Designing a nanobody against a plasmid stabilization protein

The target is a plasmid stabilization protein from Gammaproteobacteria, or possibly one domain of it: MLPILFHPATSEEVRTSFDWYQEQFDGLGRDFIQELDEAVHSIQSLPDTWPKMGKFHRRFVLSRFPYSVIYKVLNDETIFVVAIMHNHRQPGYWYDRN

The binding site combines aromatic, polar and charged residues, mostly in helices and loops. The starting binder is a 125-residue nanobody: QVQLVESGGGSVQAGGSLRLSCAASGTTFGIILYGWFRQAPGKEREGVAALFTLSGFTYYADSVKGRFTVSLDNAKNTVYLQMNSLKPEDTALYYCAAIRIKSSSSVRLEYEKYWGQGTQVTVSA

A model of the two together, with the target as the first chain:
């Protein structure tokens, strides 16, 4: 499995999304985190399998929650997670993340 | 912009069943989640069940798992709550809720939450 790094902004994206789901239904935020962890493992196991998004990124779409993991593979050696993106947001807000 | 009308409430003895309906109308485009909530007298409103409209994923509170089932008829824009093995502690005013996203082009998500007026469920011992 390749090593994985997260852009600093992703911590707040995860925390905000977790809090929002927990506000709606107790326990739903934990279900979100579980699927997100599963997605990260899938990316680490098969980093080149998931659909490309633009020239430099790939998008893993979660199956239960309306979120995607936006990542790129640096020098074929390291996974860099750029965003944890709600599927209804436009992607431009993370374009400058490096 | 979204109207929600619940029906199907009533009185039943413990062990009985009820099926609640929630008909959605108006700008139902962009609803991402339907939810059922309940509020007993003197208690805070609690989430009971939820359904994600795209994936079909469902959530249930621990107190109702295995007894309640949420479902959606997309053709009718109607969400259902099948309540089986009812207990006196299920007595409450039941609300349907819908969560809508205003625009897919938004840089920032804007959630709209809509509520029905509620339907009473009373479970006698």
């Amino acid at each position: 499995m390749l090593p994985i790094l997260f852009h600093p902004a992703t911590s707040e994206e995860v925390r905000t999304s977790f809090d929002w789901y927990q506000e709606q239904f107790d326990g739903l935020g934990r279900d979100f985190i579980q699927e997100l962890d599963e997605a990260v493992h899938s990316i680490q196991s098969l980093p080149d399998t998931w659909p490309k998004m633009g020239k430099f990124h790939r998008r893993f779409v979660l199956s239960r929650f309306p979120y995607s993991v936006i990542y790129k593979v640096l020098n074929d050696e390291t996974i860099f997670v750029v965003a944890i993106m709600h599927n209804h947001r436009q992607p431009g807000y993370w374009y400058d993340r490096n | 912009q979204v109207q929600l009308v619940e029906s199907g409430g009533g009185s039943v003895q413990a062990g009985g069943s009820l099926r609640l309906s929630c008909a959605a109308s108006g700008t139902t485009f962009g609803i991402i989640l339907y939810g059922w909530f309940r509020q007993a007298p003197g208690k805070e409103r609690e989430g009971v069940a939820a359904l994600f409209t795209l994936s079909g994923f469902t959530y249930y509170a621990d107190s109702v798992k295995g007894r309640f089932t949420v479902s959606l008829d997309n053709a009718k824009n109607t969400v259902y709550l099948q309540m089986n093995s009812l207990k006196p502690e299920d007595t409450a005013l039941y609300y349907c809720a819908a969560i809508r996203i205003k625009s897919s082009s938004s840089v920032r998500l804007e959630y709209e939450k809509y509520w029905g007026q509620g339907t009473q469920v009373t479970v006698s011992a």

Numbering runs sequentially along each chain and follows no antibody scheme. The binder's CDR2 loop meets target Tyr21, Phe25 to Leu28, Asp31 and Arg64 to Pro66. Its CDR3 reaches target Trp20, Gln24, His86, His88 and Arg89, while CDR1 and the framework touch target Phe25.

All structures and binding effects here are computed, and none has been tested experimentally. Each candidate introduces mutations into the baseline, the best binder so far.

1. How should a candidate with histidine in place of Phe57 and lysine in place of Arg108 rank against the baseline? Prediction: Far below it. Phe57 rests against target Asp31, Arg64 and Phe65, whereas Arg108 only grazes target Arg89. The smaller, more polar ring at 57 is therefore the likelier cause, but the candidate has no reliable bound structure, and neither mutation is tested alone.

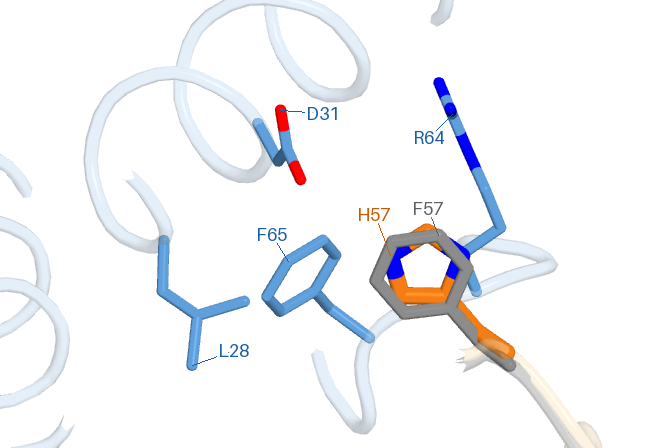
Histidine in place of Phe57 near target Asp31, Arg64 and Phe65, with the old side chain gray, the new one orange and target residues blue. Here and below, any dashes link polar atoms that lie close in one sampled model; some don't hold up in repeat predictions, and the text doesn't count them.

2. Is a candidate with tyrosine in place of Phe57 a stronger or weaker binder than the baseline? Prediction: Stronger. The ring still lies against target Arg64 and Phe65, and the contact with target Asp31 becomes a hydrogen bond. Tyrosine probably suits this spot because it offers the carboxylate a hydroxyl while preserving aromatic packing. Tyr57 joins the baseline.

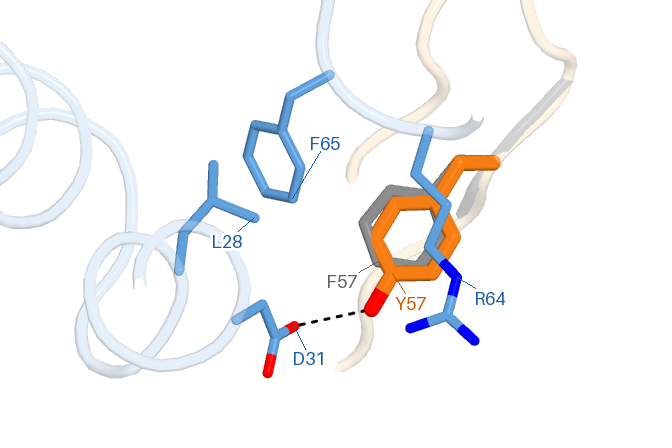
Tyrosine in place of Phe57, beside target Leu28, Asp31, Arg64 and Phe65.

3. If we put leucine in place of Ile101, asparagine in place of Ser105 and phenylalanine in place of Ser106, do we lose affinity? Prediction: Yes, affinity falls. Leu101 keeps the contact with target His88, and Asn105 remains peripheral. Phe106 gains packing against target His88 and Arg89 and a backbone hydrogen bond to target Gln90, but binder Leu109 loses touch with that histidine. The new contacts may come at the expense of a more useful one.

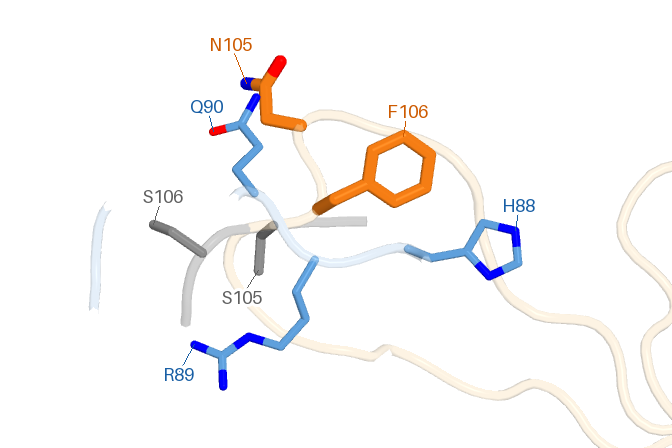
Phenylalanine in place of Ser106 and asparagine in place of Ser105 near target His88, Arg89 and Gln90, with the old binder overlaid on the new pose.

4. Is aspartate in place of Ser55 a gain-of-affinity mutation? Prediction: No, it greatly reduces affinity. Ser55 sits against target Arg64 and hydrogen-bonds to its backbone. Aspartate might seem attractive beside an arginine, but it is larger and lacks serine's hydroxyl donor. That could spoil the backbone interaction, although no dependable complex emerges to show it.

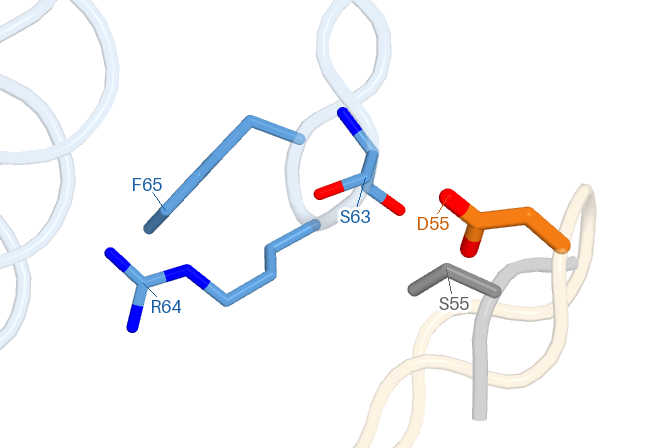
Aspartate in place of Ser55, beside target Ser63, Arg64 and Phe65.

5. With serine in place of Tyr57, leucine in place of Tyr59 and asparagine in place of Ser104, does binding go down? Prediction: Yes, it drops sharply. The candidate cannot be placed on the target with confidence. In the baseline, Tyr57 bonds to target Asp31, while Tyr59 covers target Phe25, Gly27 and Leu28 and bonds to the target Asp26 backbone. Removing both rings probably matters more than changing Ser104, which has no consistent partner.

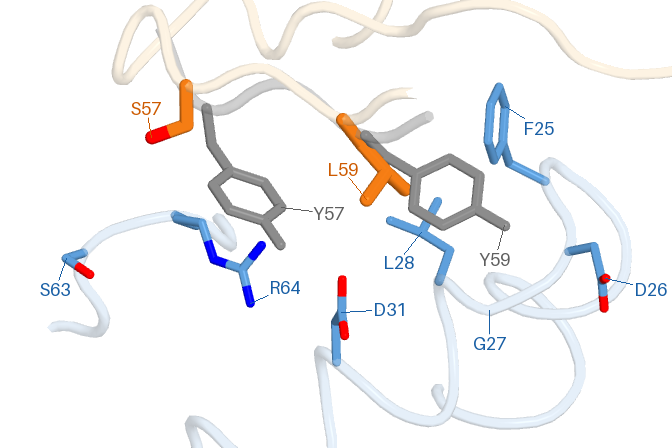
Leucine in place of Tyr59 and serine in place of Tyr57, near target Phe25 to Leu28, Asp31 and Arg64.

6. Would tyrosine in place of Ile101, isoleucine in place of Tyr111 and serine in place of Lys113 leave binding unaffected? Prediction: No, binding would drop. Tyr101 adds a hydrogen bond to target His86, and Ile111 still meets target Trp20. However, target Gln24 loses both its hydrogen bond from binder Lys113 and its packing with binder Ile99, which may outweigh the gain.

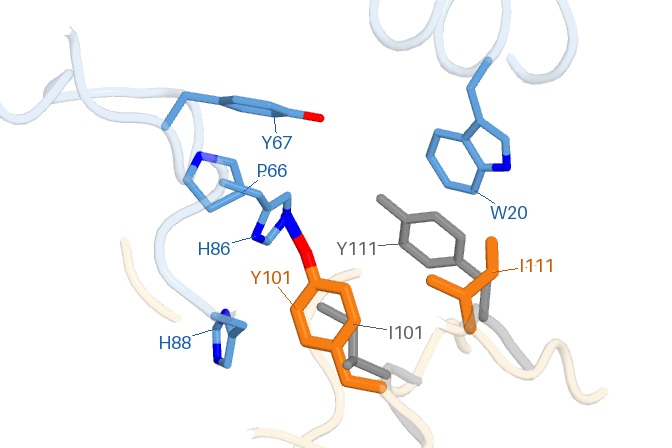
Tyrosine in place of Ile101 and isoleucine in place of Tyr111, with target Trp20, His86 and His88.

7. Where does a candidate with lysine in place of Tyr57, phenylalanine in place of Leu109 and aspartate in place of Tyr111 rank? Prediction: Far below the baseline. Charged side chains replace the rings lying against target Phe65 and Trp20, and a bulkier residue replaces the leucine beside target His86, His88 and Arg89. Any of these could hurt, and the modelled complex is too uncertain to distinguish them.

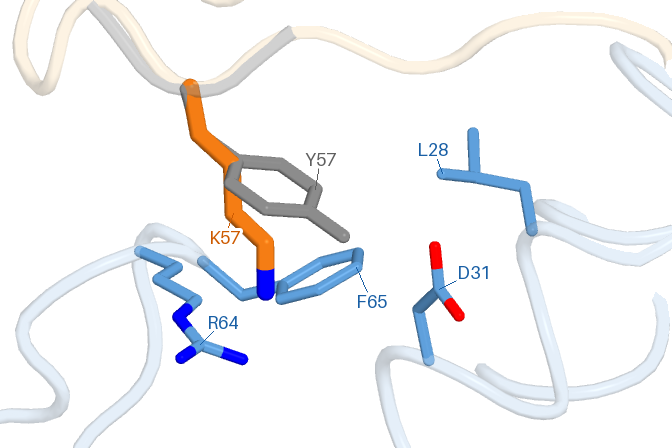
Lysine in place of Tyr57, overlaid on the earlier design's pose near target Asp31, Arg64 and Phe65.

8. Do isoleucine in place of Phe52 and glutamate in place of Leu54 make a stronger or weaker binder? Prediction: Stronger. Phe52 touches target Tyr21, Leu28, Phe65 and Pro66, of which Ile52 retains only Phe65. Glu54 packs against and hydrogen-bonds to target His88, where Leu54 has no lasting contact, and binder Tyr59 now reaches target Asp31. The new polar bond plausibly helps, though neither mutation is isolated. Both enter the baseline.

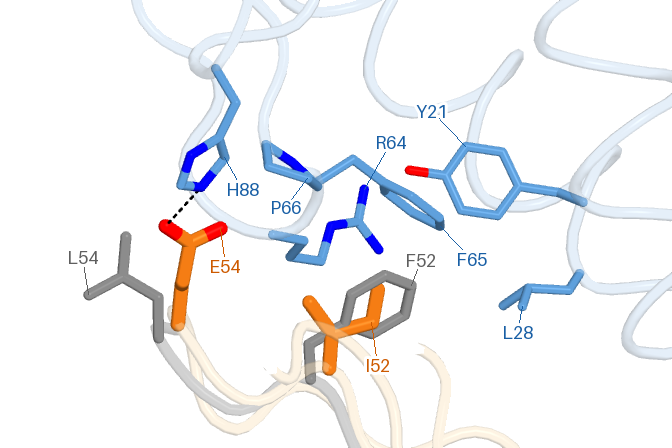
Isoleucine in place of Phe52 and glutamate in place of Leu54, with target Tyr21, Phe65, Pro66 and His88.

9. If we put tryptophan in place of Leu109, do we lose affinity? Prediction: Yes, affinity falls steeply. Leucine fits against target His86, His88 and Arg89, but tryptophan keeps only the arginine. Binder Tyr59 also loses contact with target Asp31. This single mutation suggests that the broad, rigid indole cannot settle where leucine does.

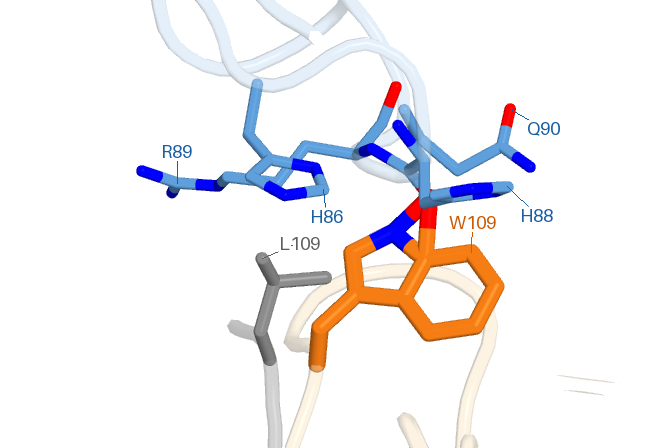
Tryptophan in place of Leu109, beside target His86, His88, Arg89 and Gln90.

10. Are serine in place of Glu54 and glutamate in place of Ser55 a gain-of-affinity pair? Prediction: No, they reduce affinity. Glu55 spreads across target Ser63 to Pro66, but the hydrogen bonds to target His88 and the target Arg64 backbone both disappear. Broader contact apparently does not make up for well-placed polar groups.

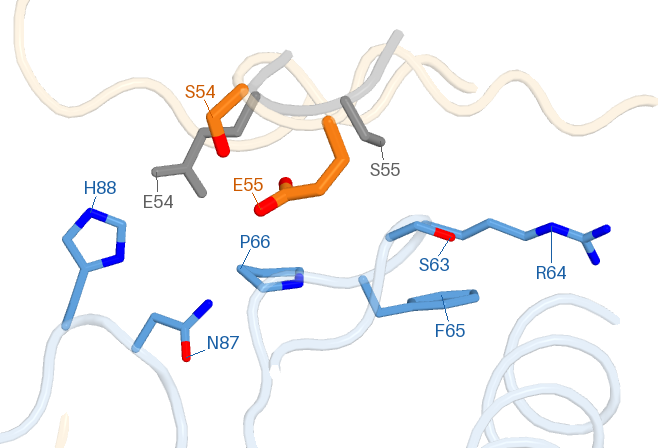
Glutamate in place of Ser55 and serine in place of Glu54, near target Ser63 to Pro66 and His88.

11. With methionine in place of Tyr59, aspartate in place of Leu109 and leucine in place of Lys113, does binding go down? Prediction: Yes, by a wide margin. No trustworthy bound arrangement is found. The mutations remove the ring over target Phe25, the hydrophobic side chain against target His86 and His88, and the donor to target Gln24, so the damage may be spread across the interface.

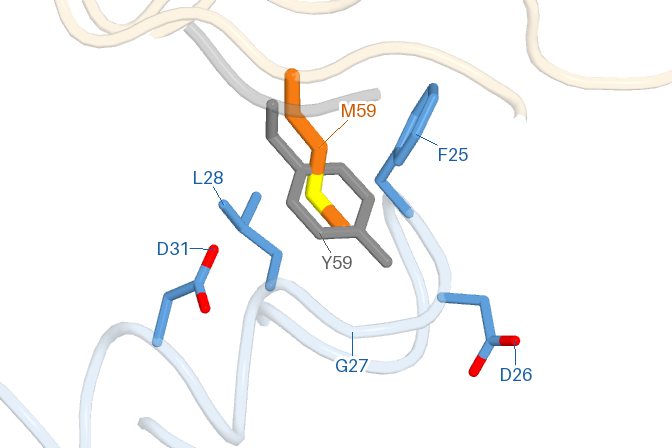
Methionine in place of Tyr59, beside target Phe25 to Leu28 and Asp31.

12. Is it true that valine in place of Ile101 and phenylalanine in place of Leu109 would leave binding unaffected? Prediction: No, binding would drop greatly. Val101 still touches target His88, but Phe109 loses that contact while keeping target His86 and Arg89. Binder Tyr59 also parts from target Asp31. The resemblance to candidate 9 points toward position 109, without clearing the valine.

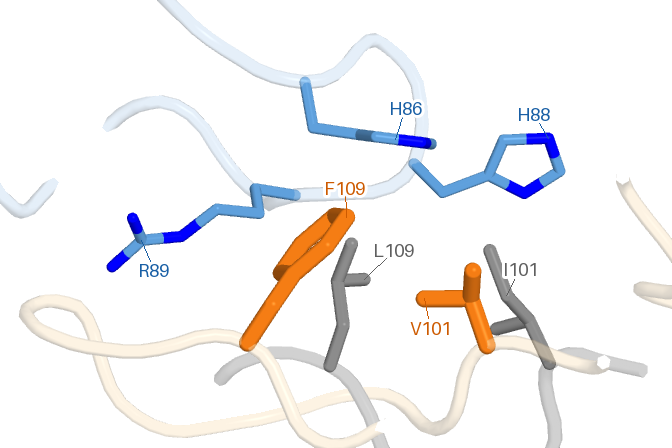
Phenylalanine in place of Leu109 and valine in place of Ile101, with target His86, His88 and Arg89.

13. How should a candidate with glutamine in place of Ile101, isoleucine in place of Leu109 and leucine in place of Tyr111 rank? Prediction: Far below the baseline. Gln101 gains a hydrogen bond to target His88, and Leu111 stays against target Trp20. Yet that histidine loses packing from binder positions 54 and 109, and binder Tyr59 loses target Asp31. Even the branching of residue 109 may matter, although the other mutations could contribute.

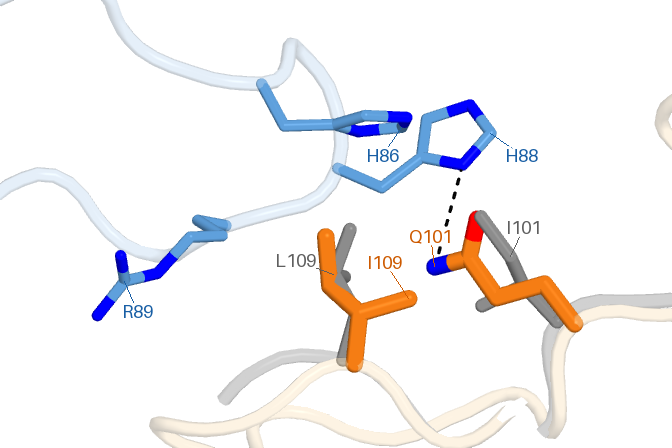
Isoleucine in place of Leu109 and glutamine in place of Ile101, with target His86, His88 and Arg89.

14. Is a candidate with leucine in place of Gly56, serine in place of Val107 and phenylalanine in place of Leu109 a stronger or weaker binder? Prediction: Weaker. Position 56 makes no stable contact either way. Ser107 gives up valine's backbone hydrogen bond to target Arg89 and its packing with target Tyr93, and Phe109 again misses target His88. These losses fit a decline but do not explain why it is milder than in candidate 12.

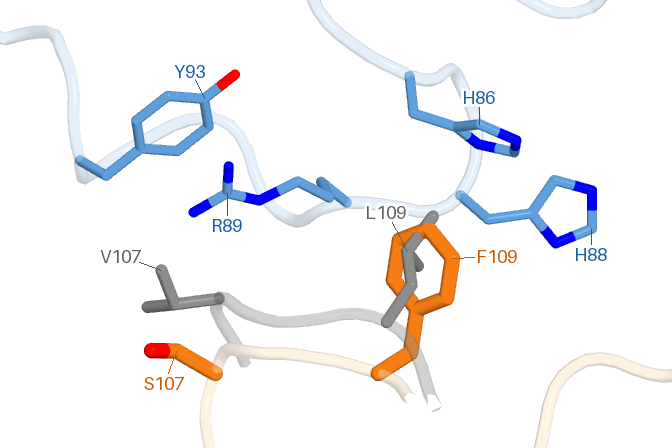
Phenylalanine in place of Leu109 and serine in place of Val107, with target His86, His88, Arg89 and Tyr93.

15. If we put isoleucine in place of Leu33, tryptophan in place of Tyr59 and lysine in place of Arg100, do we lose affinity? Prediction: No, we gain it. Leu33 only brushes the target in the baseline, whereas Ile33 packs against target Trp20 and Phe25. Trp59 covers target Phe25 to Leu28, giving up the hydrogen bond to target Asp26 and the contact with target Asp31. Position 100 remains without a steady partner. Better hydrophobic packing may explain the gain, but the credit cannot be divided. All three mutations enter the baseline.

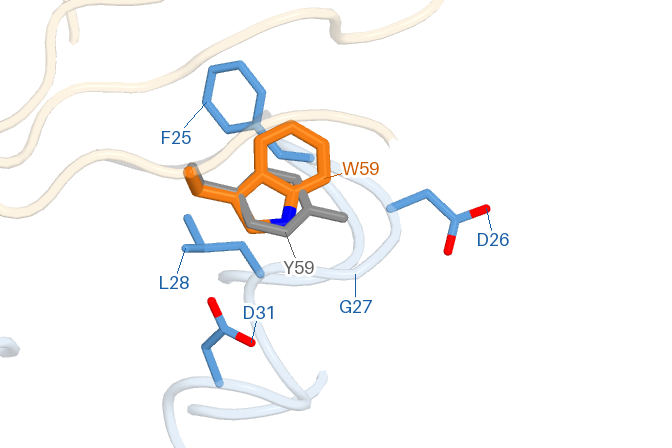
Tryptophan in place of Tyr59, beside target Phe25 to Leu28 and Asp31.

16. Are valine in place of Ile33, arginine in place of Ile52 and leucine in place of Ser55 a gain-of-affinity combination? Prediction: No, they reduce affinity severely. With no convincing complex to inspect, the causes are conjectural. Valine may fall short of target Trp20 and Phe25, arginine brings charge beside target Phe65, and leucine has no hydroxyl for the target Arg64 backbone.

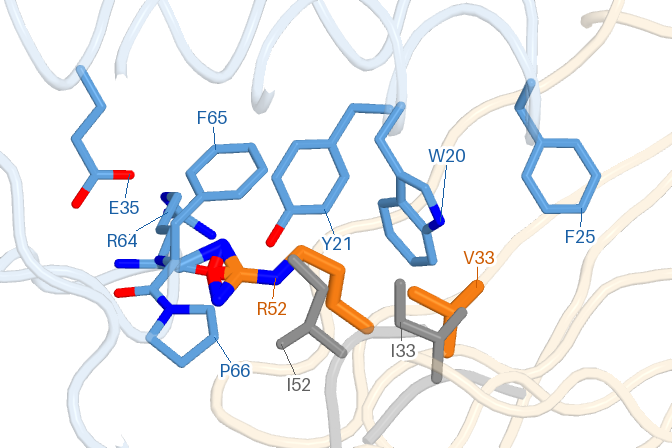
Arginine in place of Ile52 and valine in place of Ile33, with target Trp20, Tyr21, Phe25 and Phe65.

17. With tryptophan in place of Ile52 and leucine in place of Ser106, does binding go down? Prediction: Yes, it drops sharply. Trp52 touches target Tyr21 and Pro66 as well as Phe65. Leu106, however, only skims target Arg89 and Gln90, losing the backbone hydrogen bond to Gln90 that Ser106 makes in the baseline. That loss or strain from the large ring could be responsible.

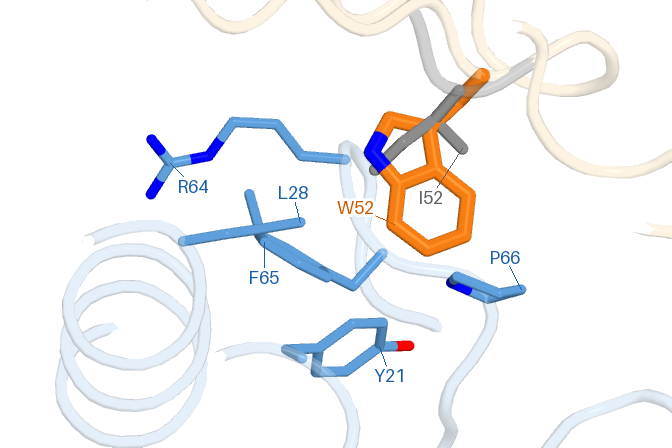
Tryptophan in place of Ile52, beside target Tyr21, Leu28, Phe65 and Pro66.

The best design overall is candidate 15: QVQLVESGGGSVQAGGSLRLSCAASGTTFGIIIYGWFRQAPGKEREGVAALITESGYTWYADSVKGRFTVSLDNAKNTVYLQMNSLKPEDTALYYCAAIKIKSSSSVRLEYEKYWGQGTQVTVSA

It carries Ile33, Ile52, Glu54, Tyr57, Trp59 and Lys100, accumulated from candidates 2, 8 and 15. It is predicted to bind far better than the starting nanobody, with a confidently modelled interface.

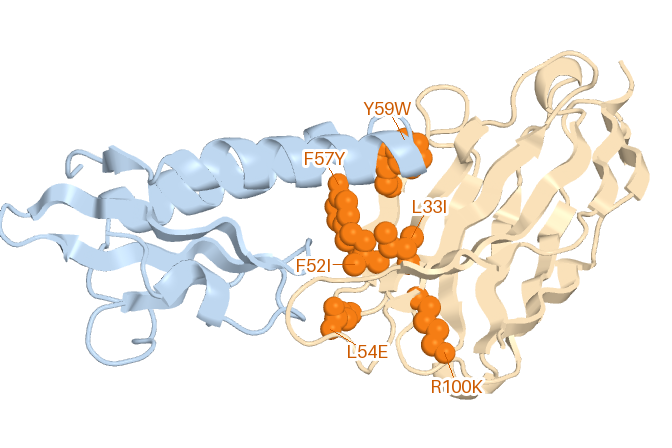
The whole final complex, with the target pale blue, the binder pale orange and side chains that differ from the start as orange spheres.

The predictions favor a binder that surrounds target Phe25 with hydrophobic residues, here Ile33, Phe37, Ala50 and Trp59. Position 57 is best served by tyrosine, which pairs aromatic packing with a hydrogen bond to target Asp31 and is the only gain traced to a single mutation. Nearby, they favor a small serine at 55 for the target Arg64 backbone, and isoleucine at 52 together with a glutamate at 54 that reaches target His88.

In CDR3, they favor keeping Leu109 against target His86, His88 and Arg89, since every candidate that replaces it fares worse. The favored loop also retains Ile101 against target His88, the backbone bonds from Ser106 and Val107 to target Gln90 and Arg89, and Ile99, Tyr111 and Lys113 around target Trp20 and Gln24. They disfavor acidic or bulky residues at 55, aromatic rings at 109, and combinations that strip the rings from 57 or 59 or leave target Gln24 without partners. Added contact alone is a poor guide to predicted affinity at this site.